Substitutions in a nanobody against a DUF1802 family protein

The target is a DUF1802 family protein from Verrucomicrobiota.

Target sequence: MAVFFKDWAVICEAIGQGEQDVILRKGGIHEGREGFSFKHEEFYLFPTLFHAQGDMVKAPWDELAPQLARGKAWELGDQVSIKYRCRVLKAETLTDWAEVQSLDSRHIWKEEIIRERFDWAGKGMSEGSIHVAYLKVEVLDEPLELHYEKSMGGCRSWLEMPL

Starting nanobody binder, numbered sequentially: EVQLAESGGGLVEPGGSLRLSCAASGRGFTILSAGWGRQAPGKQRELVATIDIDGDLSYVDSVKGRFTISRDNAKNTVYLQMNSLKPEDTAVYYCNAFYLDADRKFETSWGQGTQVTVSS

A model of the two together, with the target as the first chain:
């Protein structure tokens, strides 16, 4: 079983090209418990075609994003090229906004997006949290070529499937 | 500006079900994330279910397994299916959204709310 982490195509490219080496994801709404955590130490990056991704990333990646997203979502049978594999060097939950801001040079998201993920419970910045994975990327010698299936869609970050 | 309109609230017996809807309307907007909050009398509003920018669903423990958030992007509508309702679920339920407006600015809006009352 191969493990895939879904992120916007522009984020996958920034990671693959060495311009981003962290993933920042919101925690859950659970009282007194950690939310989402990175349980997989190795995974492929699965690019998603969210049409607004260019509005949410910093220059110059905002100009690349429309070309990657192609203006619409994957359709059944589309060829998805998997080019990058990641290993998690470290994962942690940050609760101090200043520490989160210190990561700005390690990713391409606009601050508003990271702020939304940090303050996901709407309780203010003093009660926010965000999950961080620090990554090492490998560019595959040959891309994996997948044909888009219904099982690859939906509202989830992780896919597991046979190669 | 985006306007959020909730519907589907009402009076229901314990153990019953309700389905809330939140219709977003406006010009040139894109919903990035959405959620349902609730406010009981004398308490602060709390988010109970969200769909984040990445499409991941999250729930507070008190509703997990009983409530299901979903959205229909074609209709710009967010739903909350509430099953096995308890008196503790009595509150005004508010829809919220984080979105790009027509000027490509990030905005957050809350609806006016719909009352849910669970009583025997």
């Amino acid at each position: 079983m191969a493990v895939f982490f879904k992120d916007w195509a522009v984020i996958c490219e920034a990671i693959g090209q060495g311009e981003q080496d962290v993933i920042l994801r919101k925690g859950g709404i659970h009282e007194g418990r950690e939310g989402f955590s990175f349980k997989h130490e190795e995974f492929y990056l699965f690019p998603t075609l969210f049409h607004a991704q260019g509005d949410m990333v910093k220059a110059p990646w905002d100009e690349l994003a429309p070309q990657l997203a192609r203006g619409k979502a994957w359709e059944l049978g589309d060829q998805v090229s998997i080019k990058y594999r990641c290993r998690v060097l470290k994962a942690e939950t940050l609760t101090d906004w200043a520490e989160v801001q210190s990561l700005d040079s390690r990713h391409i998201w606009k601050e508003e997006i990271i702020r939304e993920r940090f303050d996901w419970a709407g309780k203010g910045m003093s009660e926010g949290s965000i999950h961080v994975a620090y990554l090492k990327v490998e560019v595959l010698d040959e891309p994996l070529e997948l044909h888009y299936e219904k099982s690859m869609g939906g509202c989830r970050s992780w896919l597991e499937m046979p190669l | 500006e985006v306007q959020l309109a909730e519907s589907g609230g009402g009076l229901v017996e314990p153990g019953g079900s309700l389905r809330l809807s939140c219709a977003a309307s406006g010009r040139g907007f894109t919903i990035l994330s959405a959620g349902w909050g609730r406010q009981a009398p004398g308490k602060q509003r709390e988010l109970v279910a969200t769909i984040d920018i990445d499409g991941d669903l999250s729930y507070v423990d008190s509703v997990k397994g009983r409530f299901t958030i979903s959205r229909d992007n074609a209709k710009n509508t967010v739903y909350l299916q509430m099953n096995s309702l308890k008196p503790e679920d009595t509150a005004v339920y508010y829809c919220n959204a984080f979105y790009l407006d027509a000027d490509r600015k990030f905005e957050t809006s809350w609806g006016q709310g719909t009352q849910v009352t669970v009583s025997s």

All structures and binding effects described here are computed predictions, not measurements.

1. Binder Asp52 rests against target Lys26, and binder Arg104 forms a salt bridge with target Asp55. What follows from Asp52 to Gly with Arg104 to Gln? Result: The pair is predicted to diminish binding greatly. Both contacts nearly vanish, probably because glycine lacks a side chain and glutamine lacks a charge.

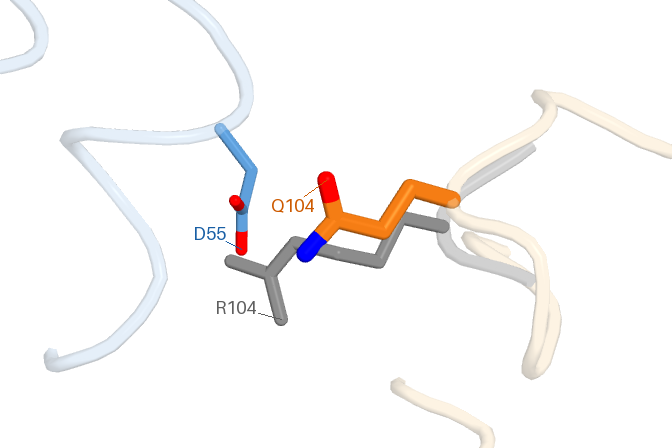
Arg104 to Gln beside target Asp55, with the old side chain gray, the new one orange and the target blue. Throughout, dashed lines are the polar contacts of just the one model drawn; the text counts only contacts that most of the models share.

2. Binder Phe98 lies against target Ile113 and Glu116. How does Phe98 to Asn fare alongside Arg104 to Ser, at the bridge to target Asp55? Result: The calculation strongly disfavors the pair. Both new residues only graze the target, suggesting that small polar groups cannot replace the ring and the charge together.

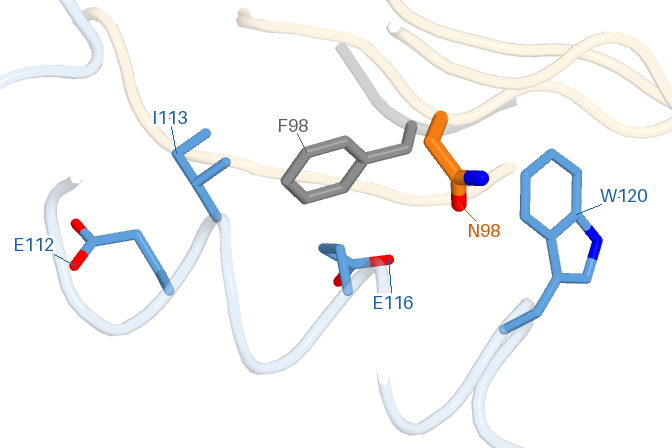
Phe98 to Asn near target Ile113, Glu116 and Trp120.

3. Binder Ser33 hydrogen-bonds to target Glu116, while binder Asp54 pairs with target Arg25 and Arg117. What do Ser33 to Tyr and Asp54 to Glu do? Result: The design is predicted to bind more weakly. Tyr33 hydrogen-bonds to target Arg117 and Glu54 to target Trp8, perhaps too little to repay the lost Glu116 bond and Arg25 bridge.

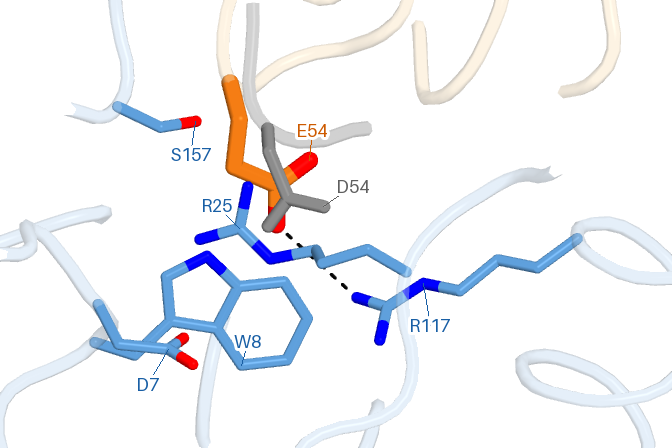
Asp54 to Glu near target Trp8, Arg25 and Arg117.

4. Binder Gly55 grazes target Cys155 and Arg156; binder Asp56 bridges to target Arg25 and hydrogen-bonds to target Ser157. What about Gly55 to Lys with Asp56 to Leu? Result: The pair is predicted to boost binding and gives the new running best. The binder shifts, setting Lys55 against target Cys155 and Leu56 against target Arg156. This packing, with new framework bonds to target Ala121 and Lys123, may outweigh the lost polar contacts.

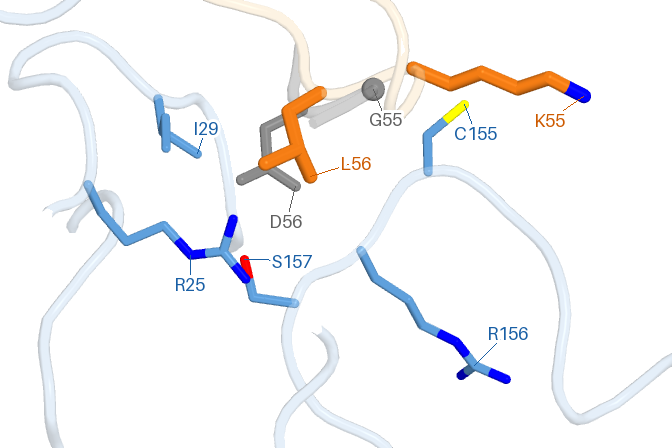
Gly55 to Lys and Asp56 to Leu near target Arg25, Cys155 and Arg156.

5. Binder Asp54 now hydrogen-bonds to target Trp8, and binder Tyr59 meets target His30 and the backbone of Gly28. How do Asp54 to Phe and Tyr59 to Gln fare? Result: The design is far less likely to bind, by the model. Phe54 lies against target Trp8 and Thr48, but Gln59 makes little contact. Losing both hydrogen bonds may be the cost.

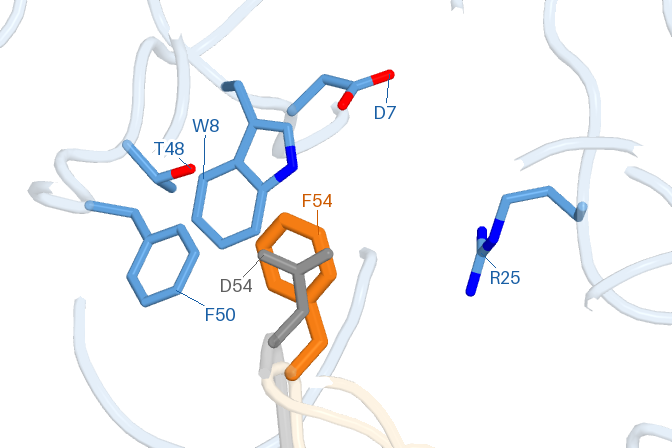
Asp54 to Phe near target Trp8 and Thr48.

6. Binder Lys55 touches target Cys155, and binder Leu100 touches target Asp55. What follows from Lys55 to Gly with Leu100 to Met? Result: The calculation disfavors the pair. Met100 keeps its partner, but Gly55 hardly reaches the target. The binder shifts and loses its framework bonds to target Ala121 and Lys123, which may contribute.

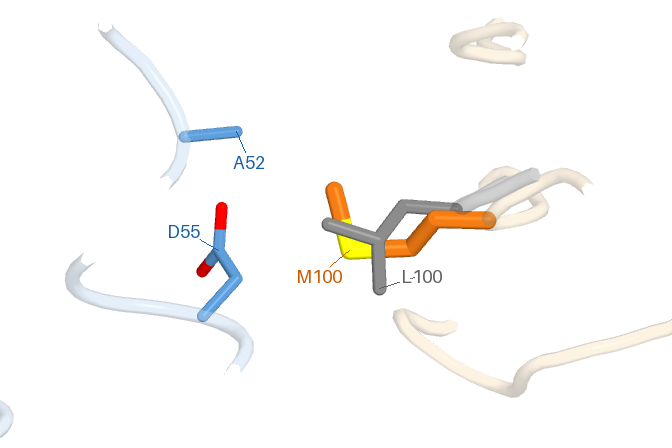
Leu100 to Met near target Ala52 and Asp55.

7. Binder Thr30 skims target His51 and Ala52, while binder Leu57 shares a backbone hydrogen bond with target His30. What do Thr30 to Val and Leu57 to Phe do? Result: They are predicted to diminish binding. Val30 stays peripheral, and Phe57 adds packing against target His30. The same framework bonds disappear, possibly outweighing that gain.

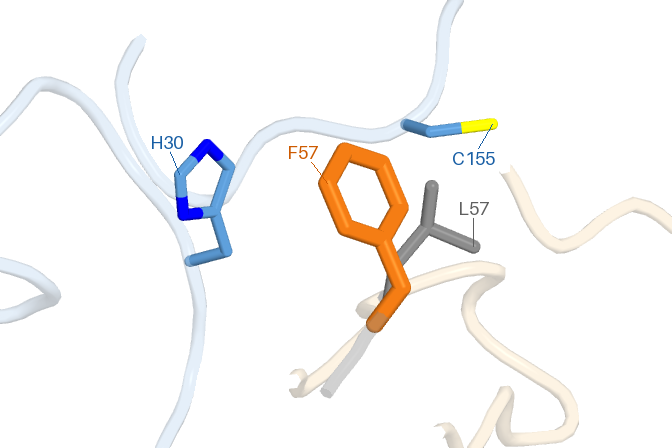
Leu57 to Phe near target His30 and Cys155.

8. What does binder Thr30 to Leu do alone, at the fringe of target His51 and Ala52? Result: Predicted binding is about unchanged, so the running best keeps Thr30. Leucine merely brushes target Ala52, apparently burying little surface.

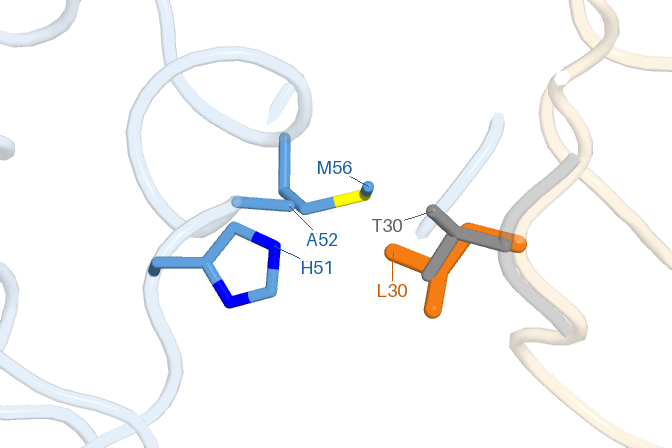
Thr30 to Leu near target His51, Ala52 and Met56.

9. Binder Thr50, in CDR2, hydrogen-bonds to target Lys26 and touches target Trp120. How does Thr50 to Arg fare with Lys55 to Gly, beside target Cys155? Result: The calculation favors the pair, and both enter the running best. Arg50 lies along target Ile29 and Trp120, bonds to the latter's backbone and forms a salt bridge with target Glu116. Gly55 makes little contact. Arginine's reach and charge plausibly help, though this trial cannot separate the substitutions.

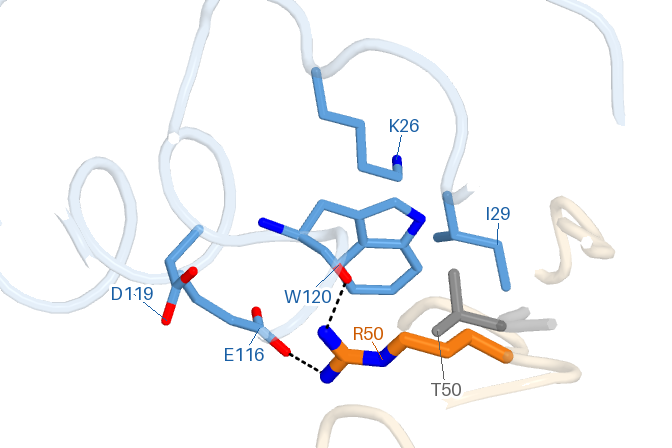
Thr50 to Arg near target Ile29, Glu116 and Trp120.

10. Binder Thr30 now has no lasting target contact. What does Thr30 to Leu do in this setting? Result: The design is more likely to bind, by the model, and becomes the running best. Leu30 only skims target His51 and Ala52, so the contacts do not explain the difference from trial 8.

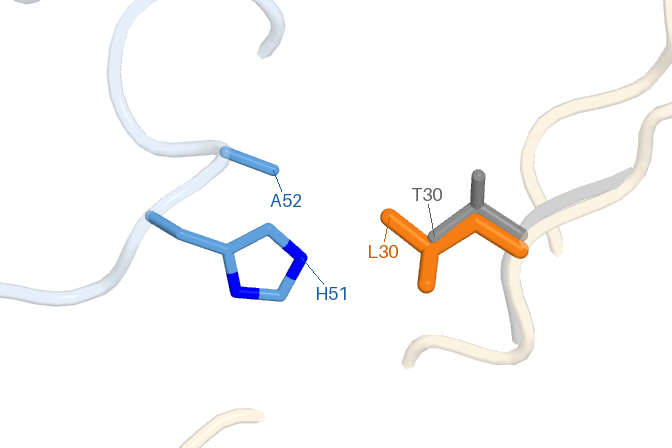
Thr30 to Leu near target His51 and Ala52.

11. Binder Leu30 skims target His51 and Ala52, and binder Arg50 engages target Ile29, Glu116 and Trp120. What about Leu30 to Lys with Arg50 to Glu? Result: The design is predicted to bind much more weakly. Lys30 stays peripheral, while Glu50 pairs with target Lys26 and binder Asp52 loses that bridge. An acid probably suits the neighborhood of target Glu116 poorly.

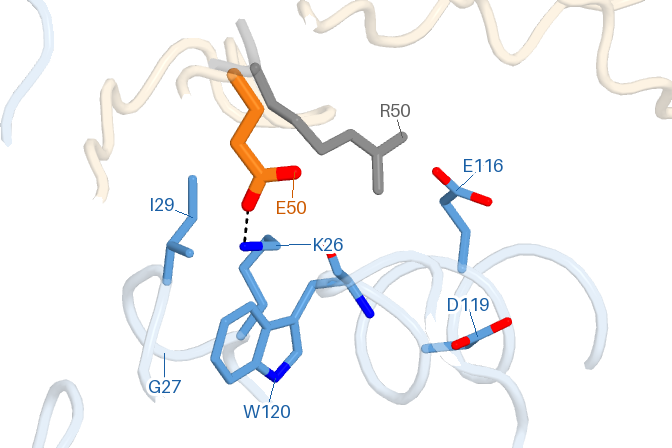
Arg50 to Glu near target Lys26, Glu116 and Trp120.

12. Binder Ser58 touches target Ile29 and hydrogen-bonds to target Trp120, both also partners of binder Arg50. What follows from Arg50 to Leu with Ser58 to Val? Result: The calculation strongly disfavors the pair. The binder shifts, with Leu50 against target Lys26 and Val58 against target Gly28 and Trp120. Nonpolar side chains cannot restore the salt bridge or hydrogen bonds, a likely cause.

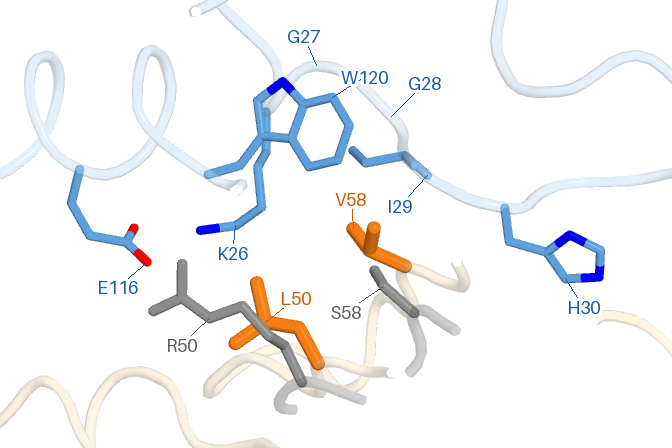
Arg50 to Leu and Ser58 to Val near target Lys26, Gly28 and Trp120.

13. Binder Leu100, in CDR3, rests against target Asp55. How does Leu100 to Asn fare? Result: It is predicted to diminish binding. Asn100 scarcely reaches target Asp55 and Met56, suggesting that nonpolar bulk is useful here even beside a charged residue.

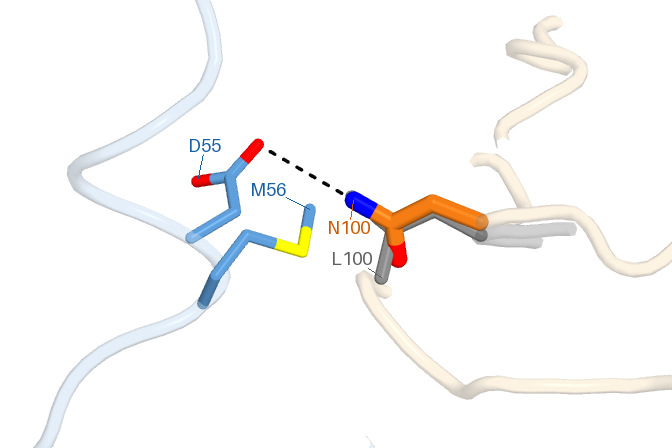
Leu100 to Asn near target Asp55 and Met56.

14. Binder Arg50 bridges to target Glu116, and binder Gly55 grazes target Cys155. What do Arg50 to Trp and Gly55 to Ala do? Result: The design is far less likely to bind, by the model. The binder shifts, with Trp50 touching target Lys26 and hydrogen-bonding to target Glu116, while Ala55 adds little contact. A rigid, neutral ring seems a poor stand-in for flexible, charged arginine.

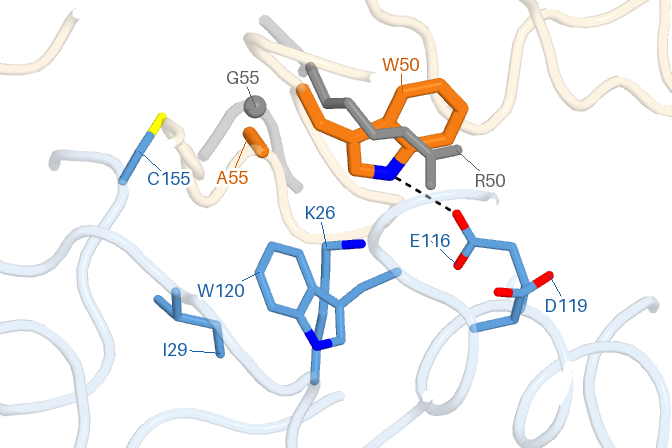
Arg50 to Trp and Gly55 to Ala near target Lys26, Glu116 and Cys155.

15. Binder Arg50 contacts target Ile29, Glu116 and Trp120. What does Arg50 to Thr do alone? Result: The design is predicted to bind more weakly. The binder shifts, Thr50 only brushes target Lys26 and Trp120, and binder Ser33 and Asp52 lose their packing against that tryptophan. This isolates arginine's benefit, which may include holding its neighbors in place.

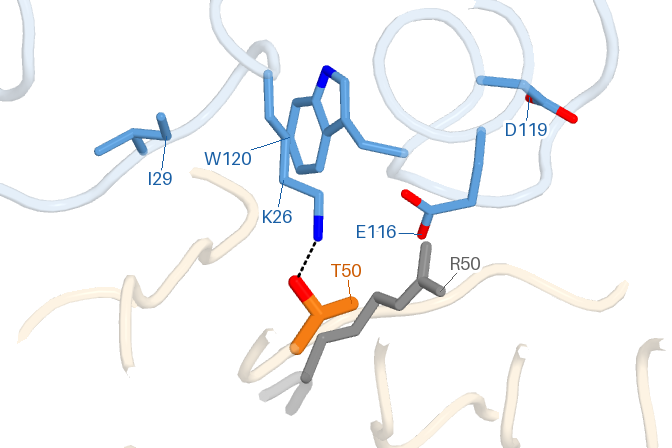
Arg50 to Thr near target Lys26, Glu116 and Trp120.

16. Binder Arg50 and Ser58 both engage target Ile29 and Trp120. How does Arg50 to Thr fare with Ser58 to Lys? Result: The pair is predicted to diminish binding greatly. Thr50 hydrogen-bonds to target Lys26, and Lys58 lies against target Gly28 and Trp120 without serine's hydrogen bond. Comparison with trial 15 suggests that lysine adds a cost of its own.

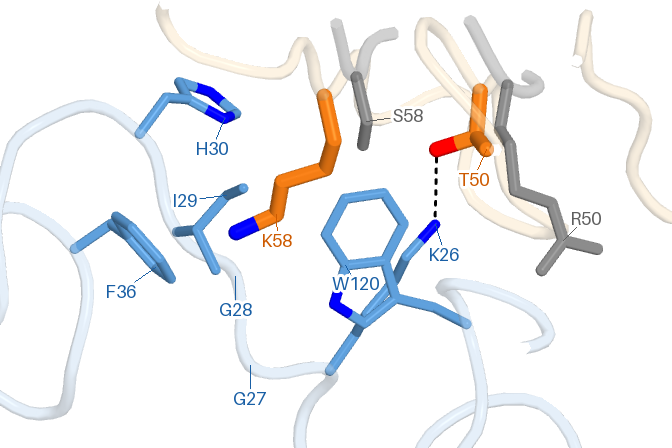
Arg50 to Thr and Ser58 to Lys near target Lys26, Gly28 and Trp120.

The overall best comes from trial 10 and is predicted to bind much more tightly than the start, with a confidently modelled interface. It carries Thr30 to Leu, Thr50 to Arg and Asp56 to Leu, with position 55 back to glycine.

Final sequence: EVQLAESGGGLVEPGGSLRLSCAASGRGFLILSAGWGRQAPGKQRELVARIDIDGLLSYVDSVKGRFTISRDNAKNTVYLQMNSLKPEDTAVYYCNAFYLDADRKFETSWGQGTQVTVSS

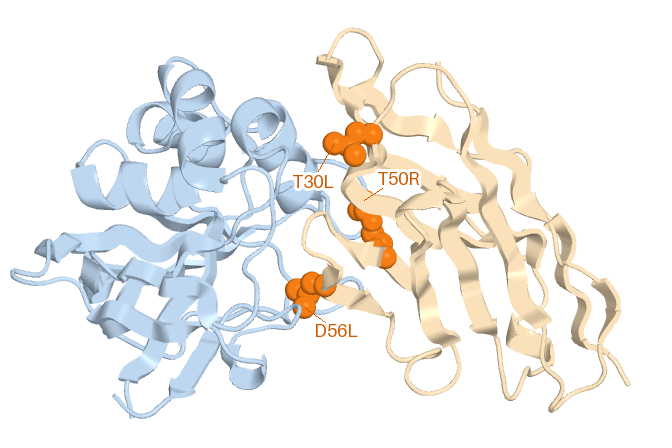
The final complex, with the target pale blue, the binder pale orange and side chains that differ from the start as orange spheres.

Against this target, the predictions favor a long, positive arginine at binder position 50, reaching target Glu116 while lying along target Ile29 and Trp120. Around it they favor small hydrogen-bonding serines at 33 and 58, and aspartates at 52 and 54 facing target Lys26 and Trp8. In CDR3, aromatic Phe98 and the untested Phe106 cover target Ile113, while nonpolar Leu100 and positive Arg104 meet target Asp55. Binder Leu56 ends up against target Cys155, and Leu30 is favored only in the later setting.

The predictions disfavor acidic, nonpolar or short replacements for binder Arg50, smaller polar residues at the CDR3 contacts, and trading the hydrogen bonds at 54 and 58 for bulk. Only positions 30, 50 and 100 are tested alone, so the other preferences are less certain.